# Antibody substitutions against a bacterial DUF2853 protein

The target is a small bacterial protein of the DUF2853 family, and the binder is an antibody Fv.

Target sequence: MSKFDEKLATYEAALKKIDSKADMDLLRKVTKGLGPSIYNNDSNKVACSQKSEMERLVKNFCVKKLGVDQAAGEKAAAEVCAQYTERSKHRPVFYYLVVKNLGKESVYA

Starting design: VH: QITLKESGPTLVKPTQTLTLTCTFSGFSLSSIFEAVSWIRQPPGKALEWLASIWMLDNEFYNPSLKSRLTVTKDTSKNQVVLTMTNMDPVDTATYYCAREYDGRLDYWGQGTLVTVSS VL: DIQMTQSPSSLSTSVGDRVTITCRASQDVREILAWYQQKPGKAPKLLIYDATSLQSGVASRFSGSGSGTDFTFTISSLQPEDVATYFCQQSFDDPLTFGQGTKLEIK

Computed backbone of the complex, before any changes:
């Protein structure tokens, strides 16, 4: 089993606990789009309690990659923080949930 | 000025349910980066985190105690309530509530000693 | 659970001395690490957050360093009012966990 497949299996299990009907093909695409950052604990987790981290996520992912305005990105990130209840969250799962919240699946088509 | 204060019983019998109220002022859980956290300290021992509750009602519990804990809030009263079921003498501790902001416990209540004894 | 191990467990030194306390996390906690001071009968007081940032109103003789798993807390010149127990605490992952504490005394 590759390191990628090992990580993806972890993310699939985590996402299934949140959404039993989750789109695993979309999760794979989101995970692949994060590249090698998934192999480093500094970059593979999201901590919603960390204000600067959430600000960077909104700016660099929601606004720049997903193309929504800052207010929409902030709202989506906050809603996903409430939905995904672990304090330290897998970044690919968090990003997947933000994509679904904003209806931006087409970015990964 | 941010303040927090714990209130509730100081003596509880084994098997009873403990209910503690944290009344706070100077903030209102109006930021997604704000929470109220419950921490306890048995006499002479390390601090142990119990639970946190955030603006959007996302609740976090110490996994070892999760089946016994419930945290709720009433933002109109600036109160957070901790309920802990099936108390045991090993649960004797000082119980604190604290504000968690931007990942840090920056303001603490004075604490309340809860003794569990028959 | 992420275990936080402090060293030393107690320390006795003189006013004016440099004090160093270490904290090791059993897993990477990035920089999401705080240091607290606790005096007998009192609640902890936050001194350092995000491993290196000084909390508002805290004296500049207190400092912190490190990231990942190895963290250091320093008092540059010990004062009599610094007699207390000091704790590290990670808030990276649940459960939040605290070090067992370092009791600091004056010789």
């Amino acid at each position: 089993m590759s390191k990628f497949d090992e990580k993806l299996a972890t993310y699939e299990a985590a996402l299934k606990k949140i959404d039993s009907k989750a789109d695993m093909d979309l999760l794979r695409k989101v995970t692949k789009g994060l590249g090698p950052s998934i192999y480093n604990n500094d970059s593979n987790k999201v901590a919603c309690s960390q204000k600067s981290e959430m600000e960077r996520l909104v700016k660099n992912f929601c606004v720049k990659k997903l193309g929504v305005d800052q207010a929409a990105g902030e709202k989506a990130a906050a809603e996903v923080c409430a939905q995904y209840t672990e304090r330290s969250k897998h970044r690919p799962v968090f990003y997947y949930l933000v994509v679904k919240n904003l209806g931006k699946e087409s970015v990964y088509a | 000025q941010i303040t927090l204060k714990e209130s509730g019983p100081t003596l509880v019998k084994p098997t009873q349910t403990l209910t503690l109220t944290c009344t706070f002022s100077g903030f209102s859980l109006s930021s997604i980066f704000e929470a109220v956290s419950w921490i306890r300290q048995p006499p002479g021992k390390a601090l142990e985190w119990l639970a946190s509750i955030w603006m959007l009602d996302n609740e976090f519990y110490n996994p070892s105690l999760k089946s016994r804990l419930t945290v709720t809030k009433d933002t109109s009263k600036n109160q957070v309530v901790l309920t802990m079921t099936n108390m045991d003498p090993v649960d004797t501790a000082t119980y604190y509530c604290a504000r968690e902001y931007d990942g840090r416990l920056d303001y603490w209540g004075q604490g309340t000693l809860v003794t569990v004894s028959s | 659970d992420i275990q936080m191990t402090q060293s030393p467990s107690s320390l006795s030194t003189s006013v004016g001395d440099r004090v160093t306390i270490t904290c090791r996390a059993s897993q990477d906690v990035r920089e999401i690490l705080a240091w607290y001071q606790q005096k007998p009968g009192k609640a902890p007081k936050l001194l350092i957050y995000d491993a290196t940032s000084l909390q508002s109103g805290v004296a500049s003789r207190f400092s912190g360093s490190g990231s990942g798993t190895d963290f250091t807390f320093t008092i540059s010149s010990l004062q009599p009012e610094d007699v207390a127990t000091y704790f590290c605490q990670q808030s990276f992952d649940d459960p939040l966990t605290f070090g067992q504490g370092t009791k600091l005394e004056i010789k």

The site spans two stretches of loop and helix on the target, Asp42 to Met54 and Ala78 to Arg91. Binder residues carry H: for the heavy chain or L: for the light chain, while target residues have no prefix. Numbering is sequential along each chain.

All structures and binding effects here, however reasonable they look, are computed rather than measured. Each design is made from and compared with the parent, the best design so far. The first parent is the starting design, which has no reliable placement on the target.

## H:Asp102 to Ser and L:Arg30 to Asp

This pair is predicted to diminish binding. It removes a negative charge from CDR-H3 and reverses a positive one in CDR-L1. Neither this design nor its parent docks convincingly, so contacts cannot explain the difference.

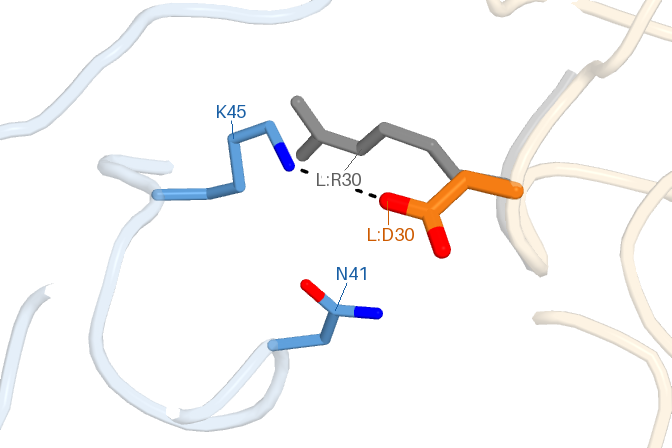
L:Arg30 to Asp near Asn41 and Lys45, with the parent laid onto the new pose, the old side chain gray, the new one orange and target residues blue. In every panel, a dashed line is a polar contact in that particular model; only those that persist from model to model count as bonds in the text.

## H:Glu59 to Lys, H:Gly103 to Ser and L:Glu31 to Asn

This design scores far above the parent and replaces it. A defined pose appears, in which H:Ser103 of CDR-H3 hydrogen-bonds to both the backbone and the side chain of Ser49. H:Lys59 makes no lasting contact, and L:Asn31 only grazes Gln50.

Serine supplies a hydroxyl that glycine lacks, which plausibly suits this polar loop. Removing the glutamates' negative charge may also help, so no single substitution can take the credit.

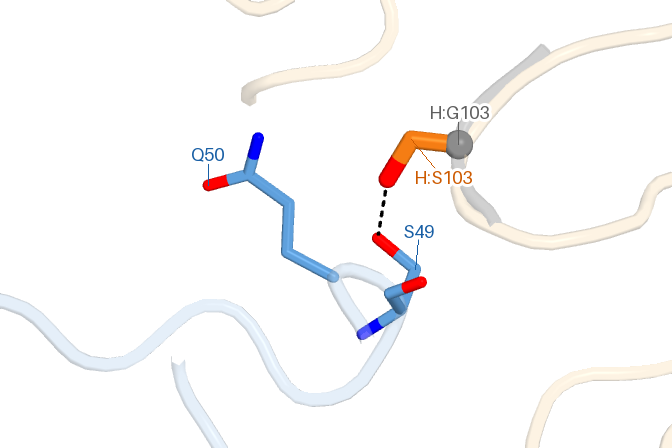
H:Gly103 to Ser beside Ser49 and Gln50.

## H:Leu56 to Ile and L:Phe92 to Tyr

The result is expected to be a weaker binder. In CDR-H2, isoleucine lies against Cys81 and Ala82, where leucine covers Ala78 and Ala82. In CDR-L3, tyrosine adds a hydrogen bond to Ser88 but gives up phenylalanine's contact with Lys45. The new interactions may not repay the lost packing.

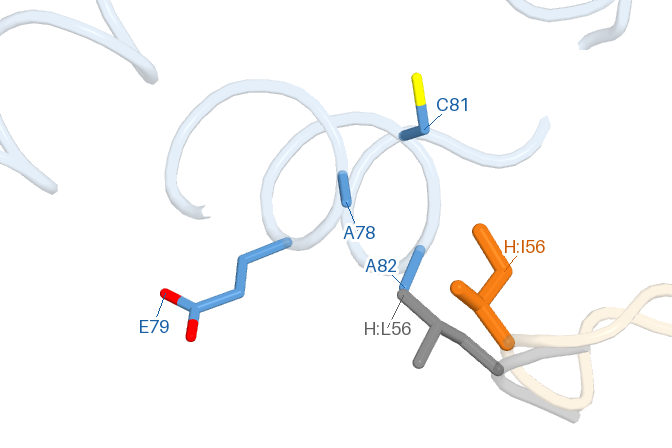
H:Leu56 to Ile near Ala78, Cys81 and Ala82.

## H:Asn58 to Met, L:Arg30 to Asp and L:Leu96 to Trp

These substitutions come out far behind in the prediction, with no dependable pose. In the parent, H:Asn58 rests on Ala82, L:Arg30 forms a salt bridge with Glu53, and L:Leu96 lies against Arg87. Aspartate could repel Glu53, and the larger methionine and tryptophan could crowd their neighbours.

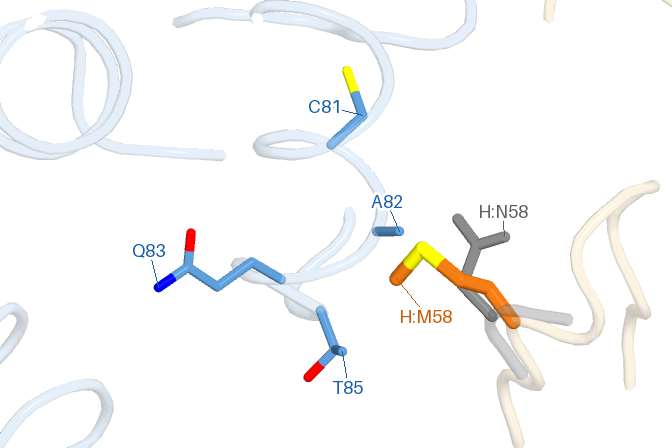
H:Asn58 to Met near Ala82 and Thr85, overlaid on the parent's pose.

## H:Ile32 to Phe and L:Asp93 to Phe

Predicted binding is essentially unchanged, and the parent stays. The CDR-H1 phenylalanine keeps isoleucine's contact with Ala78 and also reaches Met54, while L:Phe93 sits against Ser88 as aspartate does. Extra contact need not make a design better.

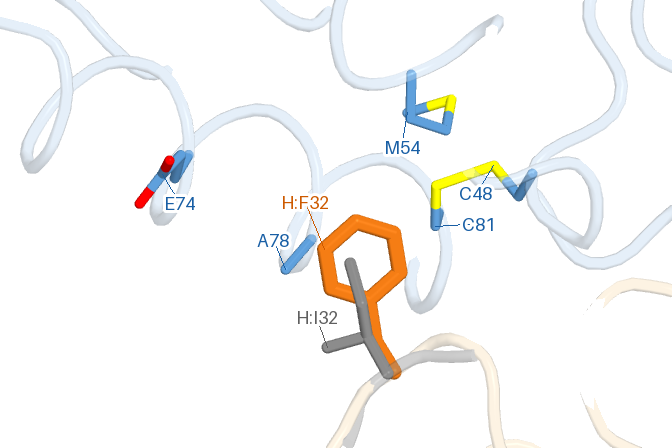
H:Ile32 to Phe near Met54 and Ala78.

## H:Phe33 to Val, H:Glu100 to Ser and L:Asp94 to Asn

Together these are predicted to weaken binding greatly, and the placement becomes uncertain. The parent's H:Phe33 spreads over Gln50, Lys51 and Met54, a span that valine is probably too small to cover. H:Glu100 and L:Asp94 both form salt bridges with Arg87, which their neutral replacements cannot do.

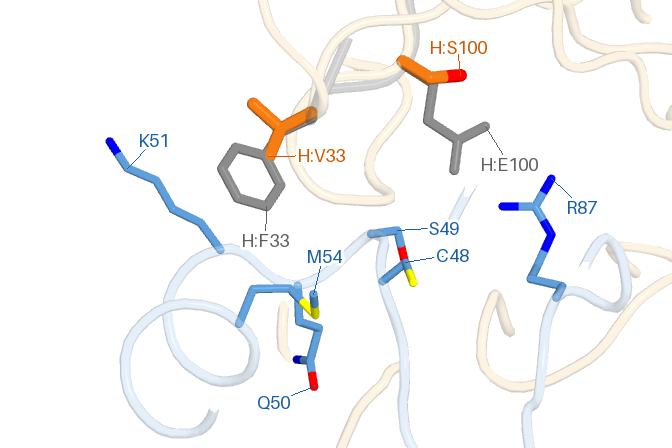
H:Phe33 to Val and H:Glu100 to Ser with Gln50, Lys51, Met54 and Arg87, overlaid on the parent's pose.

## H:Ser52 to Trp and L:Asp93 to Glu

This design scores below the parent. Serine barely reaches Arg87, and tryptophan, for all its bulk, only brushes Thr85 and Arg87. Glutamate loosens the contact that aspartate makes with Ser88. Elsewhere, H:Phe60 leaves Thr85 and L:Arg30 trades its Glu53 salt bridge for contacts with Asn41 and Asp42, suggesting that the larger side chains shift the fit.

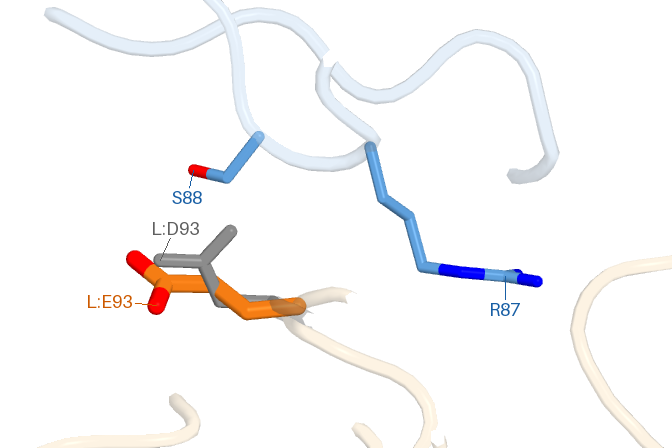
L:Asp93 to Glu beside Arg87 and Ser88.

## H:Phe60 to Tyr and L:Asp93 to Phe

The pair is predicted to boost binding and is carried forward. Local packing changes little: H:Tyr60 still lies on Thr85 and Glu86, and L:Phe93 on Ser88. However, L:Arg30 gains a salt bridge to Asp42 and a hydrogen bond to its backbone, while approaching the like-charged Arg91.

That salt bridge may contribute. L:Phe93 also appears in the earlier design with unchanged outcome, which hints at a role for H:Tyr60, but neither is tested alone.

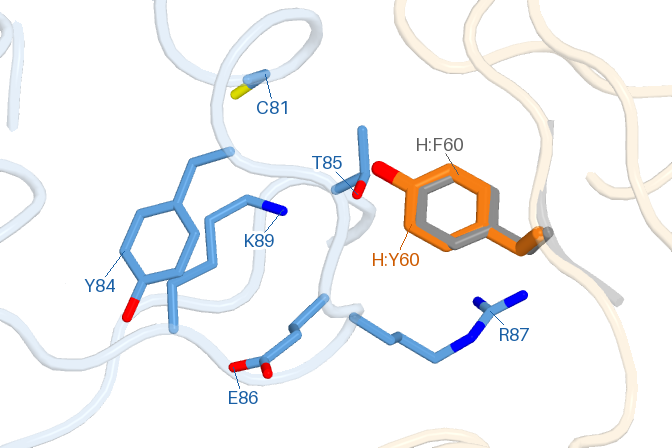
H:Phe60 to Tyr near Thr85, Glu86 and Arg87.

## H:Leu56 to Pro and H:Glu100 to Tyr

A much weaker binder is expected, and no clear pose emerges. Proline may distort CDR-H2 where leucine meets Ala78 and Ala82. Tyrosine puts a bulky, uncharged ring in place of the glutamate that pairs with Arg87.

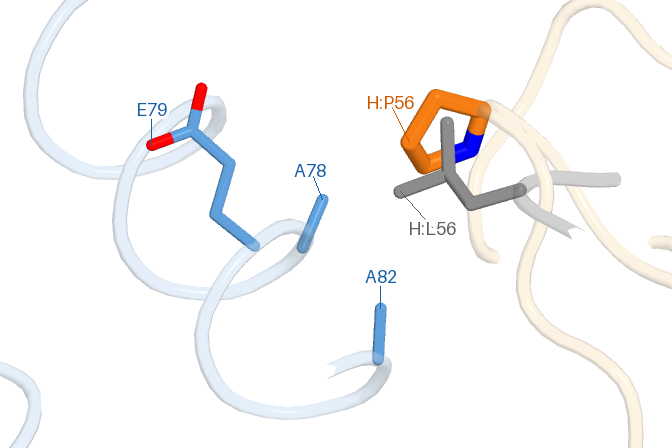
H:Leu56 to Pro near Ala78, Glu79 and Ala82.

## H:Leu56 to Tyr and H:Tyr60 to Leu

This design comes out ahead in the prediction and becomes the parent. H:Tyr56 retains contact with Ala82 but not Ala78. H:Leu60 keeps Thr85 and exchanges Glu86 for Arg87, against which H:Trp54 now settles too.

Arginine's long side chain offers a surface for nonpolar packing. Enclosing it may outweigh the hydrogen bonds lost between H:Ser103 and the Ser49 backbone and between L:Asp50 and Gln50.

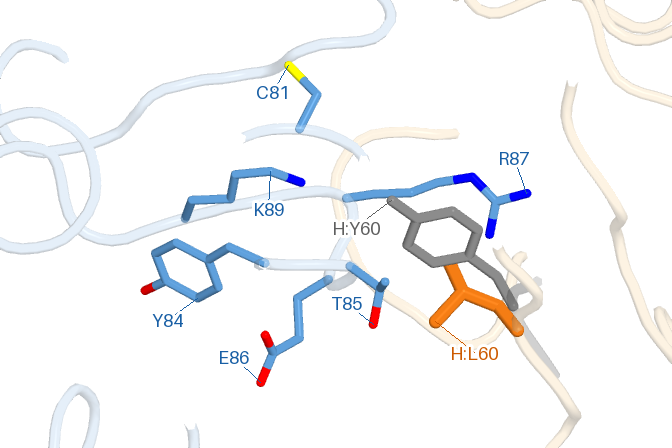
H:Tyr60 to Leu near Thr85, Glu86 and Arg87.

## H:Ile32 to Val, H:Phe33 to Ile and H:Tyr101 to Gly

The combination is predicted to diminish binding sharply. H:Val32 meets Ala82 instead of Ala78. H:Ile33 reaches only Cys48, whereas phenylalanine covers Ser49, Gln50, Lys51 and Met54. Glycine loses tyrosine's hydrogen bond to Lys51. These smaller side chains probably leave this face of the target poorly covered.

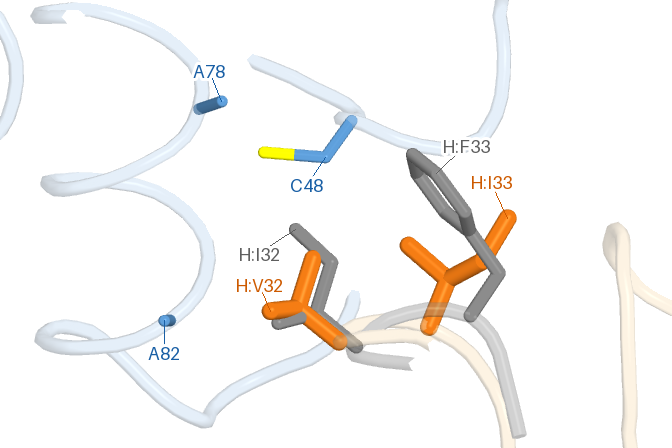
H:Phe33 to Ile and H:Ile32 to Val with Cys48, Ala78 and Ala82, the parent laid onto the new pose.

## H:Ser52 to Arg, H:Ser103 to His and L:Phe92 to Gln

This design scores far below the parent and cannot be placed reliably. The parent's H:Ser52 hydrogen-bonds to Arg87, so arginine there could bring like charges together. Histidine may be too large where H:Ser103 bonds to Ser49 and Gln50. Glutamine removes the ring that lies across Lys45, Ala47 and Ser88.

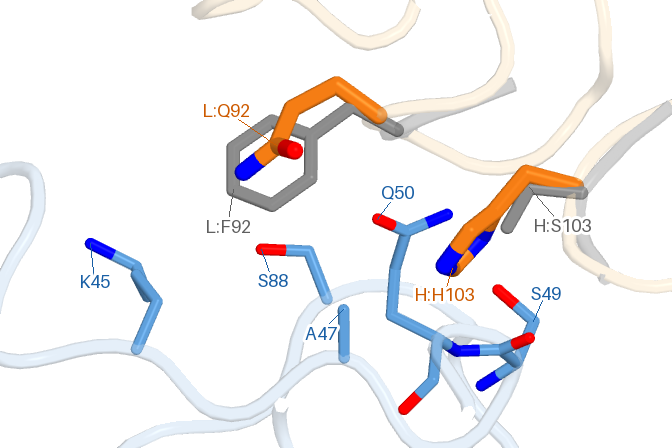
L:Phe92 to Gln and H:Ser103 to His with Lys45, Ala47, Ser49, Gln50 and Ser88, overlaid on the parent's pose.

## H:Tyr56 to Ile, H:Leu60 to Asn and L:Arg30 to His

In the prediction, these come out far behind. H:Ile56 keeps Ala82 and adds Cys81. H:Asn60 bonds to the Thr85 backbone but lacks leucine's packing on Arg87, which H:Trp54 also leaves. L:His30 touches Asn41 and Asp42 without arginine's salt bridges to Asp42 and Glu53. Hydrogen bonds seem a poor exchange here for packing and charge pairing.

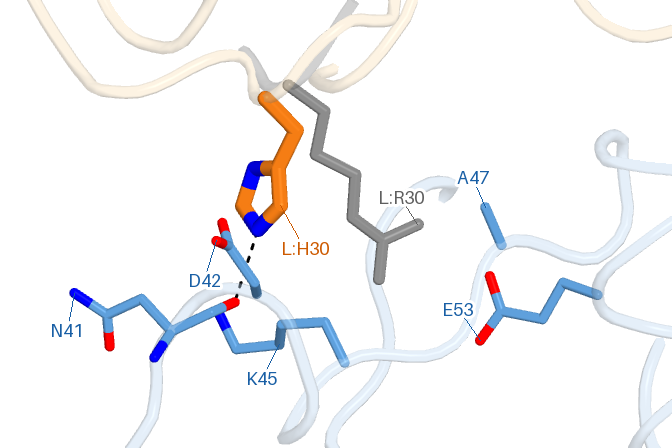
L:Arg30 to His near Asn41, Asp42 and Glu53.

## H:Lys59 to His, L:Arg30 to Ile and L:Asp94 to Thr

These substitutions are predicted to weaken binding severely, leaving no trustworthy pose. H:Lys59 only skims Thr85, so the light chain is the likelier cause. Isoleucine cannot replace the salt bridges to Asp42 and Glu53, nor threonine the one to Arg87.

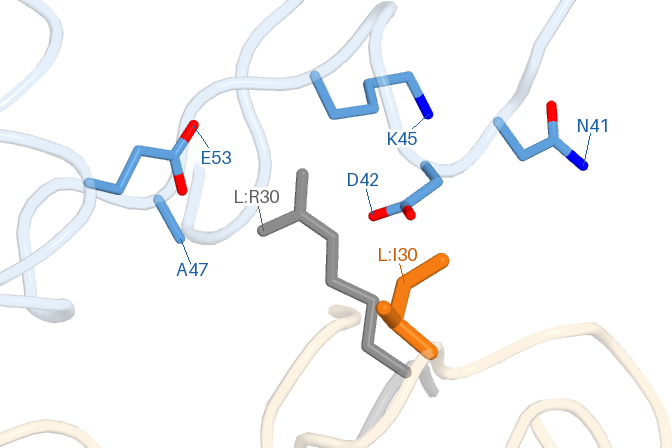
L:Arg30 to Ile near Asp42, Lys45 and Glu53.

## L:Arg30 to Tyr and L:Phe92 to Tyr

This design is expected to be a far weaker binder. L:Tyr30 still rests on Asp42 but loses arginine's salt bridges and hydrogen bonds. L:Tyr92 makes only glancing contacts where phenylalanine packs against Lys45, Ala47 and Ser88, perhaps because the added hydroxyl shifts the ring.

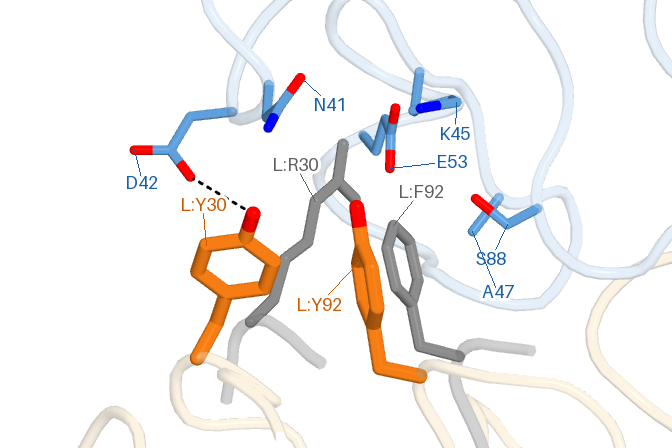
L:Arg30 to Tyr and L:Phe92 to Tyr with Asp42, Lys45, Ala47, Glu53 and Ser88.

## H:Phe33 to Met and L:Leu96 to Phe

The pair scores far below the parent, and its pose is uncertain. Flexible methionine may not reproduce the flat ring's coverage of Ser49, Gln50, Lys51 and Met54. Phenylalanine may crowd Arg87 where leucine fits. Both positions stay hydrophobic, so shape appears to matter.

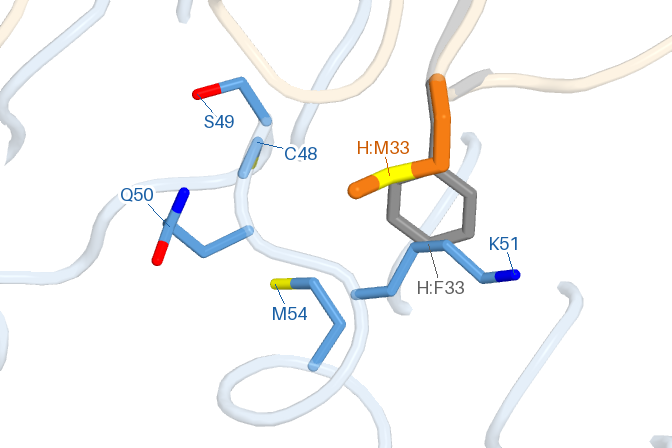
H:Phe33 to Met near Ser49, Gln50, Lys51 and Met54, overlaid on the parent's pose.

## What the target wants from a binder

The best design is the one formed by H:Leu56 to Tyr and H:Tyr60 to Leu. It also inherits H:Lys59, H:Ser103, L:Asn31 and L:Phe93. Its modelled interface is well defined, and it is expected to be a far stronger binder than the start.

Final design: VH: QITLKESGPTLVKPTQTLTLTCTFSGFSLSSIFEAVSWIRQPPGKALEWLASIWMYDNKLYNPSLKSRLTVTKDTSKNQVVLTMTNMDPVDTATYYCAREYDSRLDYWGQGTLVTVSS VL: DIQMTQSPSSLSTSVGDRVTITCRASQDVRNILAWYQQKPGKAPKLLIYDATSLQSGVASRFSGSGSGTDFTFTISSLQPEDVATYFCQQSFFDPLTFGQGTKLEIK

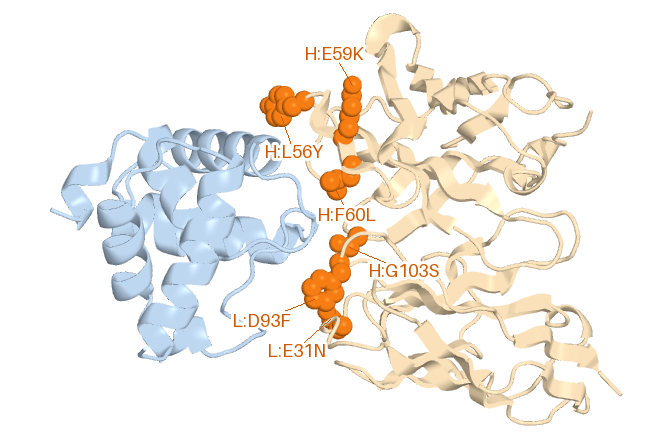
The final complex, with the target pale blue, the binder pale orange and side chains that differ from the start as orange spheres.

Because the substitutions come in groups, preferences at single positions are inferences. The predictions favor surrounding Arg87 with acidic side chains at H:Glu100 and L:Asp94, a small hydrogen-bonding one at H:Ser52, and nonpolar packing from H:Trp54, H:Leu60 and L:Leu96. They also favor a long, positive side chain at L:Arg30 to pair with Asp42 and Glu53.

Around Ser49 to Met54, the preferred residues are aromatic H:Phe33 and H:Tyr101 and small, polar H:Ser103. A plain phenyl ring at L:Phe92 suits Lys45, Ala47 and Ser88, while leucine or tyrosine at H:56 suits Ala82.

The predictions disfavor removing the salt-bridging charges, replacing the rings at H:33 or L:92, adding bulk at H:52, H:103 or L:96, and placing isoleucine or proline at H:56.